# Side chains at the interface of a minibinder and dihydroneopterin aldolase

The target, dihydroneopterin aldolase from a Verrucomicrobiota bacterium: MTDSAQPEIHIEQLRVMARIGVSAAERKRQQRLVLNITITPAGDLRDMKDSVERTVDYSLLCREVKSFIGRQSSKLLETLASELASHLLCKFHARRITVEIRKFVLRDAAYASVRVTHSAALD

The starting minibinder, 65 residues long: QSYRAKQIAQWIAMTIDAGENGRKGSYEFFLEQLKEAVAEAKDPELKKIGEEYIKIFEEYEKYLQ

The two are predicted to dock like this:
């Protein structure tokens, strides 16, 4: 079984508000973040047989992400991204989760970002 | 059910990690996930084990600042 044989689900440019930053002053205010999330489901999608019950609920996914992010006061983007990826991996029974978080704090670049990937143990 | 047991074990591990690293928001969030999963568990022994961890985590939560 290889990951290249399984479809990926993408949520692109999900806008969230978060309290994030190294200093306590920075964490007192909300900042806009943009997230890109990729989910590889645990099952073989070629065996799904067009079943609604076997699909990922996109609205639930987005709601879980916003709920998790809204409860955080993290110093580092990598901590936020890693915990979010672990949460989604567990909650949605995924084979692999990739989370990218973009933060808009640079004058001379469009954003700074962190991207992490977490995978379930192989069967 | 094996999947439920694995999910509960993972929530426990994530709650412990959050507590050890002083991440109160994550601790509270993962503890809520654990409580939901334990409430939905059907295996009585799994449910009992999960409830014991919840009690420990709720007591520790009082010391998070």
């Amino acid at each position: 079984m290889t990951d290249s044989a399984q479809p990926e689900i993408h949520i692109e440019q999900l806008r969230v508000m978060a309290r994030i930053g190294v200093s306590a002053a920075e964490r007192k205010r909300q900042q806009r973040l943009v997230l890109n999330i990729t989910i590889t489901p645990a099952g073989d999608l070629r065996d799904m047989k067009d079943s609604v019950e076997r699909t990922v609920d996109y609205s639930l996914l987005c709601r879980e992400v916003k709920s998790f992010i809204g409860r955080q006061s993290s110093k580092l983007l990598e901590t936020l991204a890693s915990e979010l990826a672990s949460h989604l991996l567990c909650k949605f029974h995924a084979r692999r989760i990739t989370v990218e978080i973009r933060k808009f704090v640079l004058r001379d670049a469009a954003y700074a970002s962190v991207r992490v990937t977490h995978s379930a143990a192989l069967d | 059910q094996s999947y439920r047991a694995k999910q509960i074990a993972q929530w426990i591990a994530m709650t412990i990690d959050a507590g050890e690293n002083g991440r109160k928001g994550s601790y509270e969030f993962f503890l809520e996930q654990l409580k939901e999963a334990v409430a939905e568990a059907k295996d009585p022994e799994l449910k009992k084990i999960g409830e014991e961890y919840i009690k420990i985590f709720e007591e520790y939560e009082k010391y998070l600042q």

The target site is largely helical. Its F68, H87 and C90 offer packing surfaces among the charged R71, E83 and K91, with Q72 and H93 in adjoining loops. The binder meets it with helix 1, helix 2 and the loop between them.

All structures here are predicted, and every verdict on binding is computed from them rather than measured. Each candidate carries mutations in the binder and is compared with the parent sequence, the best design up to that point.

## Contacts along both helices

What follows from combining Y3->F, A18->K, E28->L and E36->N?

Result: The candidate is predicted to bind far worse, with no reliable placement on the target. In the parent sequence, Y3 rests on target H93 and E36 forms a salt bridge with target K91, while A18 and E28 make little or no contact. Losing the bridge may matter, but no mutation is isolated.

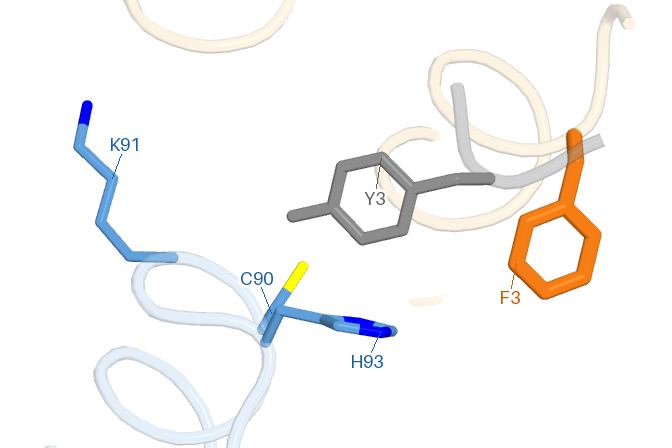
Y3->F overlaid on the parent's pose near target C90, K91 and H93, with the old side chain gray, the new one orange and target residues blue. Only one of the repeated predictions is pictured each time, with dashes for its possible hydrogen bonds; the text follows the consensus of the predictions, so the two can differ.

How does F30->K in helix 2 fare?

Result: It is expected to hurt greatly. F30 lies against target F68 and E83, and the lysine candidate has no dependable pose. Lysine could in principle pair with E83, but that apparently cannot replace the ring's packing.

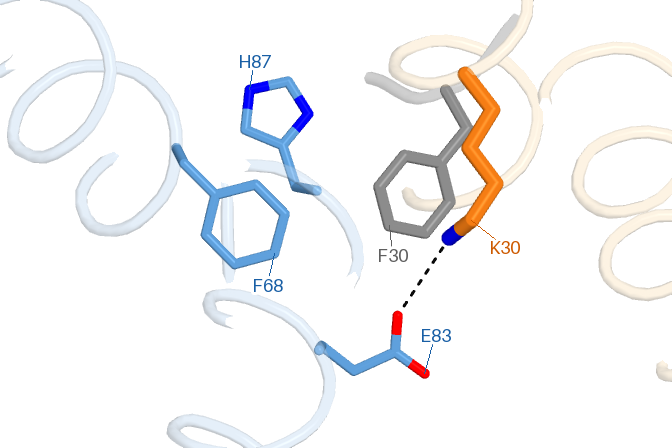
F30->K beside target F68, E83 and H87.

What does S26->V do near the start of helix 2?

Result: Predicted binding is worse, and the placement becomes uncertain. S26 hydrogen-bonds to target Q72 and E83. Valine has no hydroxyl, so it probably leaves those polar partners unsatisfied.

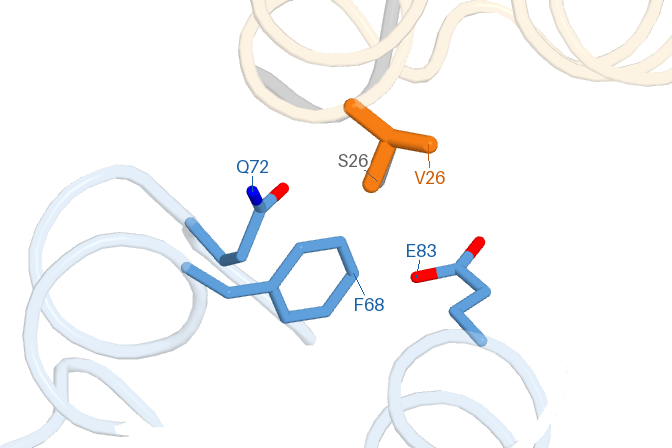
S26->V beside target F68, Q72 and E83.

Does Y3->W in helix 1 make a difference?

Result: Predicted binding is about the same. Tryptophan rests on target H93 as tyrosine does, so the larger ring seems to add nothing. The parent sequence keeps Y3.

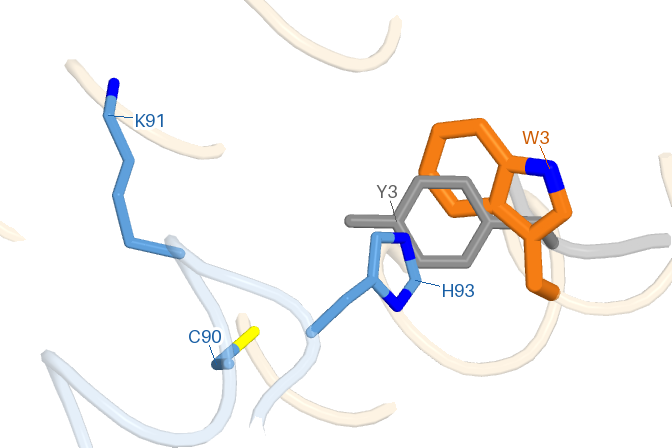
Y3->W beside target C90, K91 and H93.

What happens with F30->S?

Result: This mutation is expected to hurt, and leaves the binding position unresolved. Serine is probably too small and polar to cover target F68 and E83 as phenylalanine does. Together with the lysine candidate, this suggests a need for hydrophobic bulk.

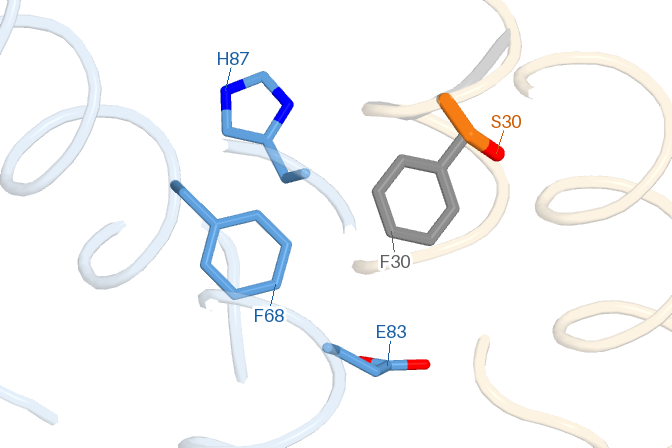
F30->S overlaid on the parent's pose near target F68, E83 and H87.

## Around target R71 and C90

What is the effect of G25->N in helix 2?

Result: The candidate is predicted to bind better and becomes the parent sequence. Glycine only grazes target R71 and Q72, whereas asparagine hydrogen-bonds to the backbone of R71. Binder D17 also no longer sits close to the like-charged target E83. Both changes may contribute.

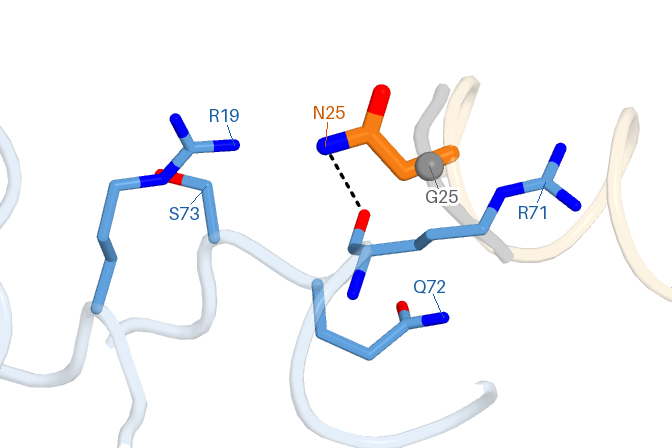
G25->N beside target R19, R71, Q72 and S73.

How does helix 1 respond to Q7->E?

Result: Predicted binding is far worse, and no trustworthy pose emerges. Q7 touches target C90 and hydrogen-bonds to its backbone. Glutamate has a similar shape, but adds a charge and cannot donate a hydrogen bond, which may explain the loss.

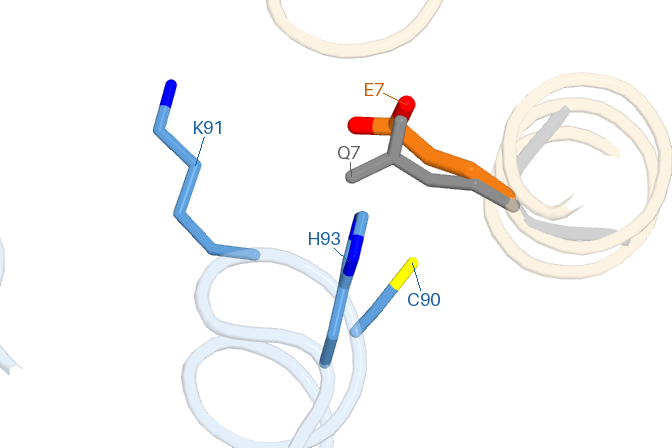
Q7->E overlaid on the parent's pose near target C90, K91 and H93.

What about the opposite charge, Q7->R?

Result: This too is expected to hurt greatly, with the placement again uncertain. Arginine can donate hydrogen bonds, so that ability alone seems insufficient. The backbone at target C90 probably suits a neutral amide of glutamine's reach.

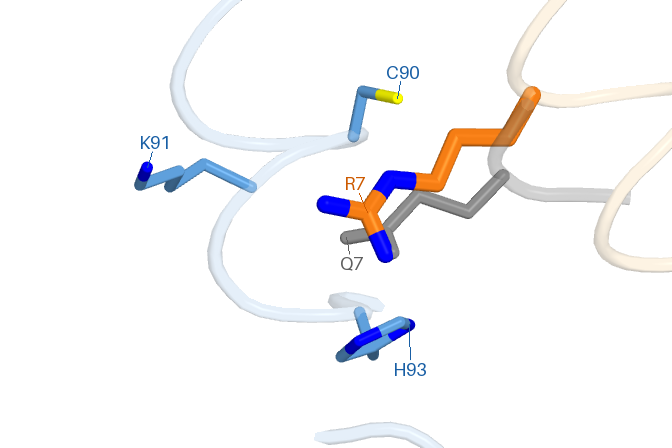
Q7->R beside target C90, K91 and H93.

How do Y3->M, N25->Q, F29->D and E36->R act together?

Result: The candidate is predicted to bind far worse and cannot be placed reliably. In the parent sequence, Y3 meets target H93 and N25 bonds to target R71. Aspartate replaces a ring lying against target F68, R71 and H87, while arginine puts a positive charge where E36 pairs with target K91. These last two changes are plausible causes, though neither is tested alone.

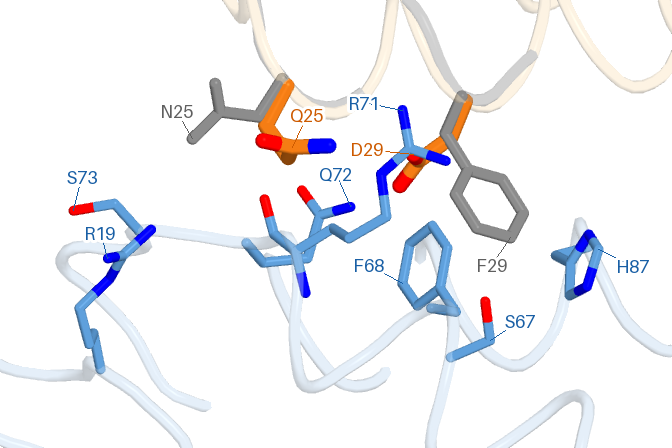
F29->D and N25->Q overlaid on the parent's pose near target residues including F68, R71, Q72 and H87.

What comes of W11->Y in helix 1?

Result: It is expected to help greatly, and Y11 joins N25 in the parent sequence. Tryptophan lies against target H87, C90 and K91. Tyrosine keeps the packing with H87 and C90 and adds a hydrogen bond to H87. A ring bearing a hydroxyl seems well matched to histidine, which is both flat and polar.

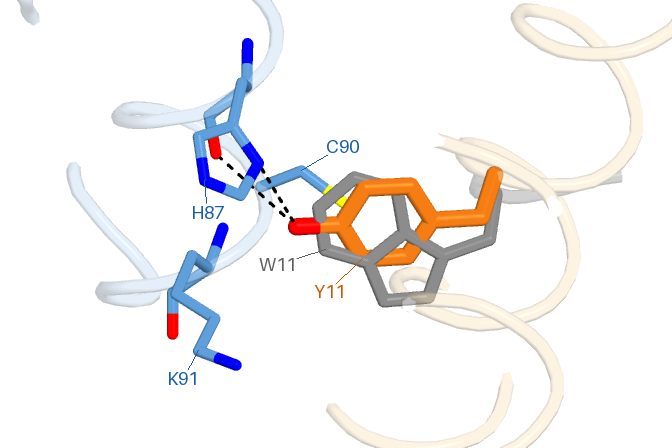
W11->Y beside target H87, C90 and K91.

## The aromatic center and its rim

Does shortening an acid in helix 2, E32->D, matter?

Result: Predicted binding is essentially unchanged, and the parent sequence stays. Either acid forms a salt bridge with target R71, whose flexible side chain presumably accommodates both lengths. Binder M14 shifts its packing from target H87 to C90.

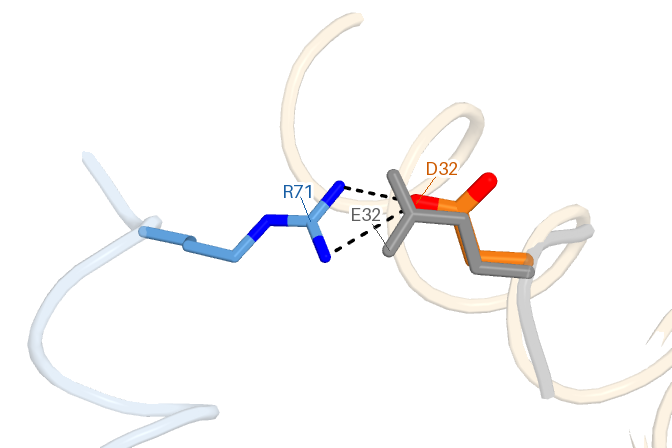
E32->D beside target R71.

How does F29->M in helix 2 compare?

Result: The candidate is predicted to bind far worse. Methionine still meets target F68 and R71 but loses phenylalanine's contact with target H87. Hydrophobicity alone appears insufficient, and a broad ring may be needed to span these residues.

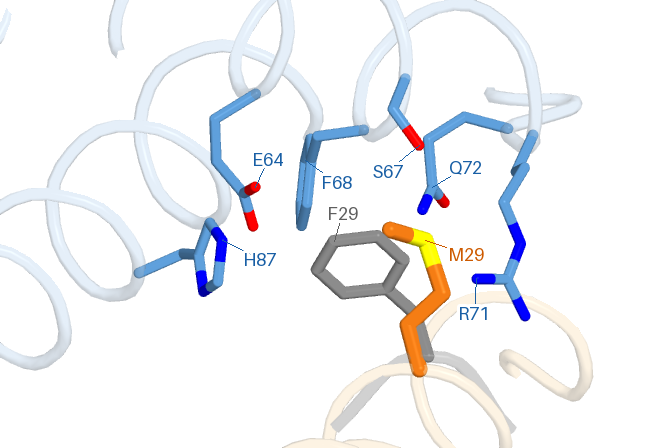
F29->M among target residues including F68, R71 and H87.

What does Y3->I do?

Result: It is expected to be neutral and is not adopted here. Isoleucine keeps the contact with target H93, suggesting that an aromatic ring is optional. Binder M14 loses its packing against target H87 with no evident net cost.

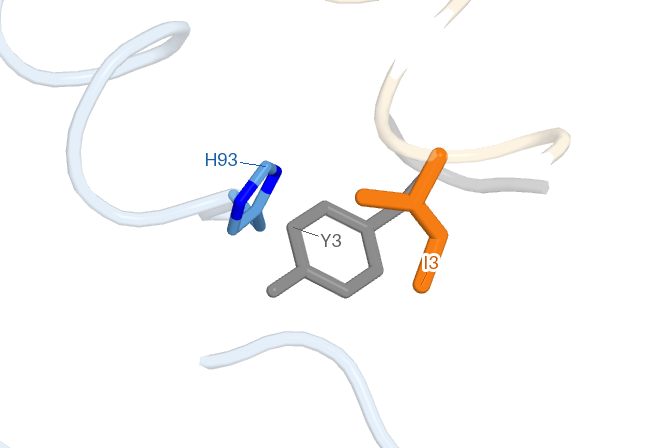
Y3->I beside target H93.

What follows from removing a charge in helix 2 with E28->Q?

Result: Predicted binding stays about level, and E28 is retained. Both side chains only brush target R71, so this charge probably contributes little.

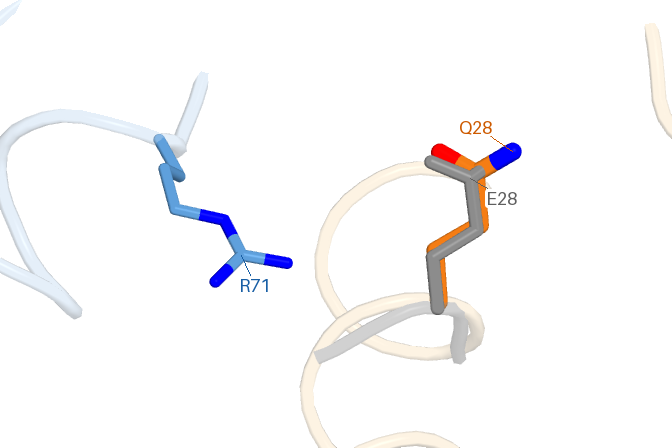
E28->Q beside target R71.

What is the joint effect of Q10->E, Y11->E, R23->S and F30->Y?

Result: The set is expected to hurt greatly and gives no credible pose. In the parent sequence, Q10 and Y11 cover target C90, Y11 bonds to target H87, the loop residue R23 pairs with target E83, and F30 meets target F68 and E83. Losing the Y11 ring or the R23 salt bridge could be costly, but the effects cannot be separated.

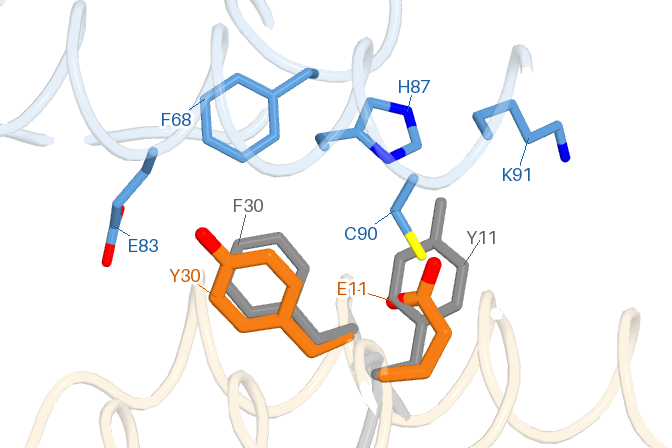
F30->Y and Y11->E overlaid on the parent's pose near target F68, E83, H87, C90 and K91.

## The polar positions of helix 2

How does a candidate with Y3->I, E32->D, Q33->S and F57->L fare?

Result: It is predicted to bind better, and all four mutations enter the parent sequence. I3 still meets target H93, and D32 still pairs with target R71. Q33 lies against target H87 and hydrogen-bonds to target K91, whereas S33 only skims H87. Position 57, in helix 3, has no stable target contact before or after.

The first two mutations are neutral alone, which points to Q33->S, F57->L or a combined effect. The contacts do not explain the gain.

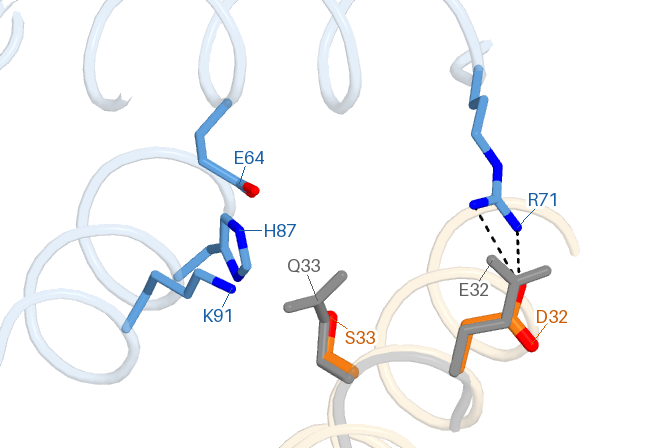
Q33->S and E32->D near target E64, R71, H87 and K91.

What does S26->T change?

Result: Predicted binding is much the same, so S26 stays. Threonine preserves the hydrogen bonds to target Q72 and E83 and adds packing against E83. Binder F30 shifts from target E83 to H87, binder M14 gains contact with target C90, and binder N25 stops packing against target Q72. Since the similarly shaped valine is expected to hurt, the hydroxyl is probably what matters.

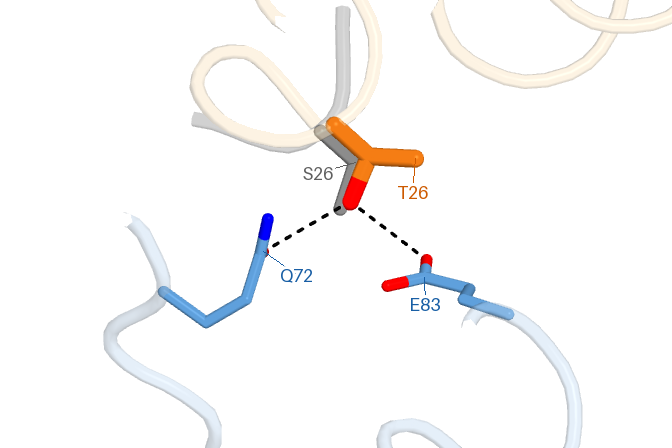
S26->T beside target Q72 and E83.

## The whole interface

The best design carries Y3->I, W11->Y, G25->N, E32->D, Q33->S and F57->L, and is predicted to bind far better than the start, with a confidently modelled interface.

Its sequence: QSIRAKQIAQYIAMTIDAGENGRKNSYEFFLDSLKEAVAEAKDPELKKIGEEYIKILEEYEKYLQ

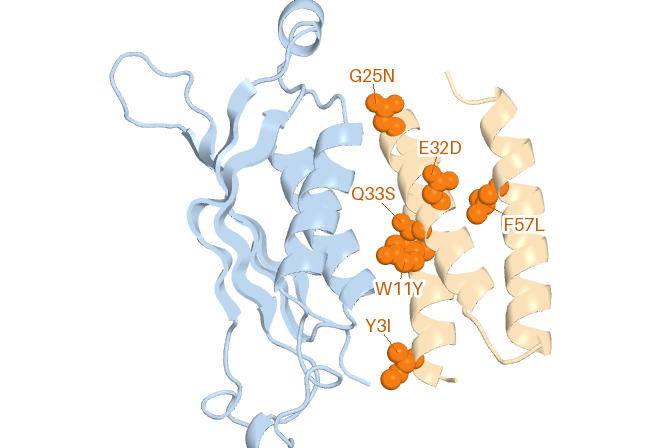
The final complex, with the target pale blue, the binder pale orange and side chains that differ from the start as orange spheres.

The predictions favor a binder with an aromatic center: Y11 against target H87 and C90, F29 spanning target F68, R71 and H87, and F30 against target F68 and E83. Around it they favor neutral hydrogen-bonding groups, with Q7 reaching the target backbone at C90, N25 reaching it at R71, and a hydroxyl at position 26 meeting target Q72 and E83.

In the final model, binder K6, R23, D32 and E36 form salt bridges with target D123, E83, R71 and K91 respectively, although no candidate isolates the value of any bridge. Binder position 3 accepts tyrosine, tryptophan or isoleucine, position 28 glutamate or glutamine, and position 32 either acid.

The predictions disfavor a charge of either sign at binder position 7, loss of the hydroxyl at 26, and replacement of the rings at 29 and 30 with flexible or small polar side chains.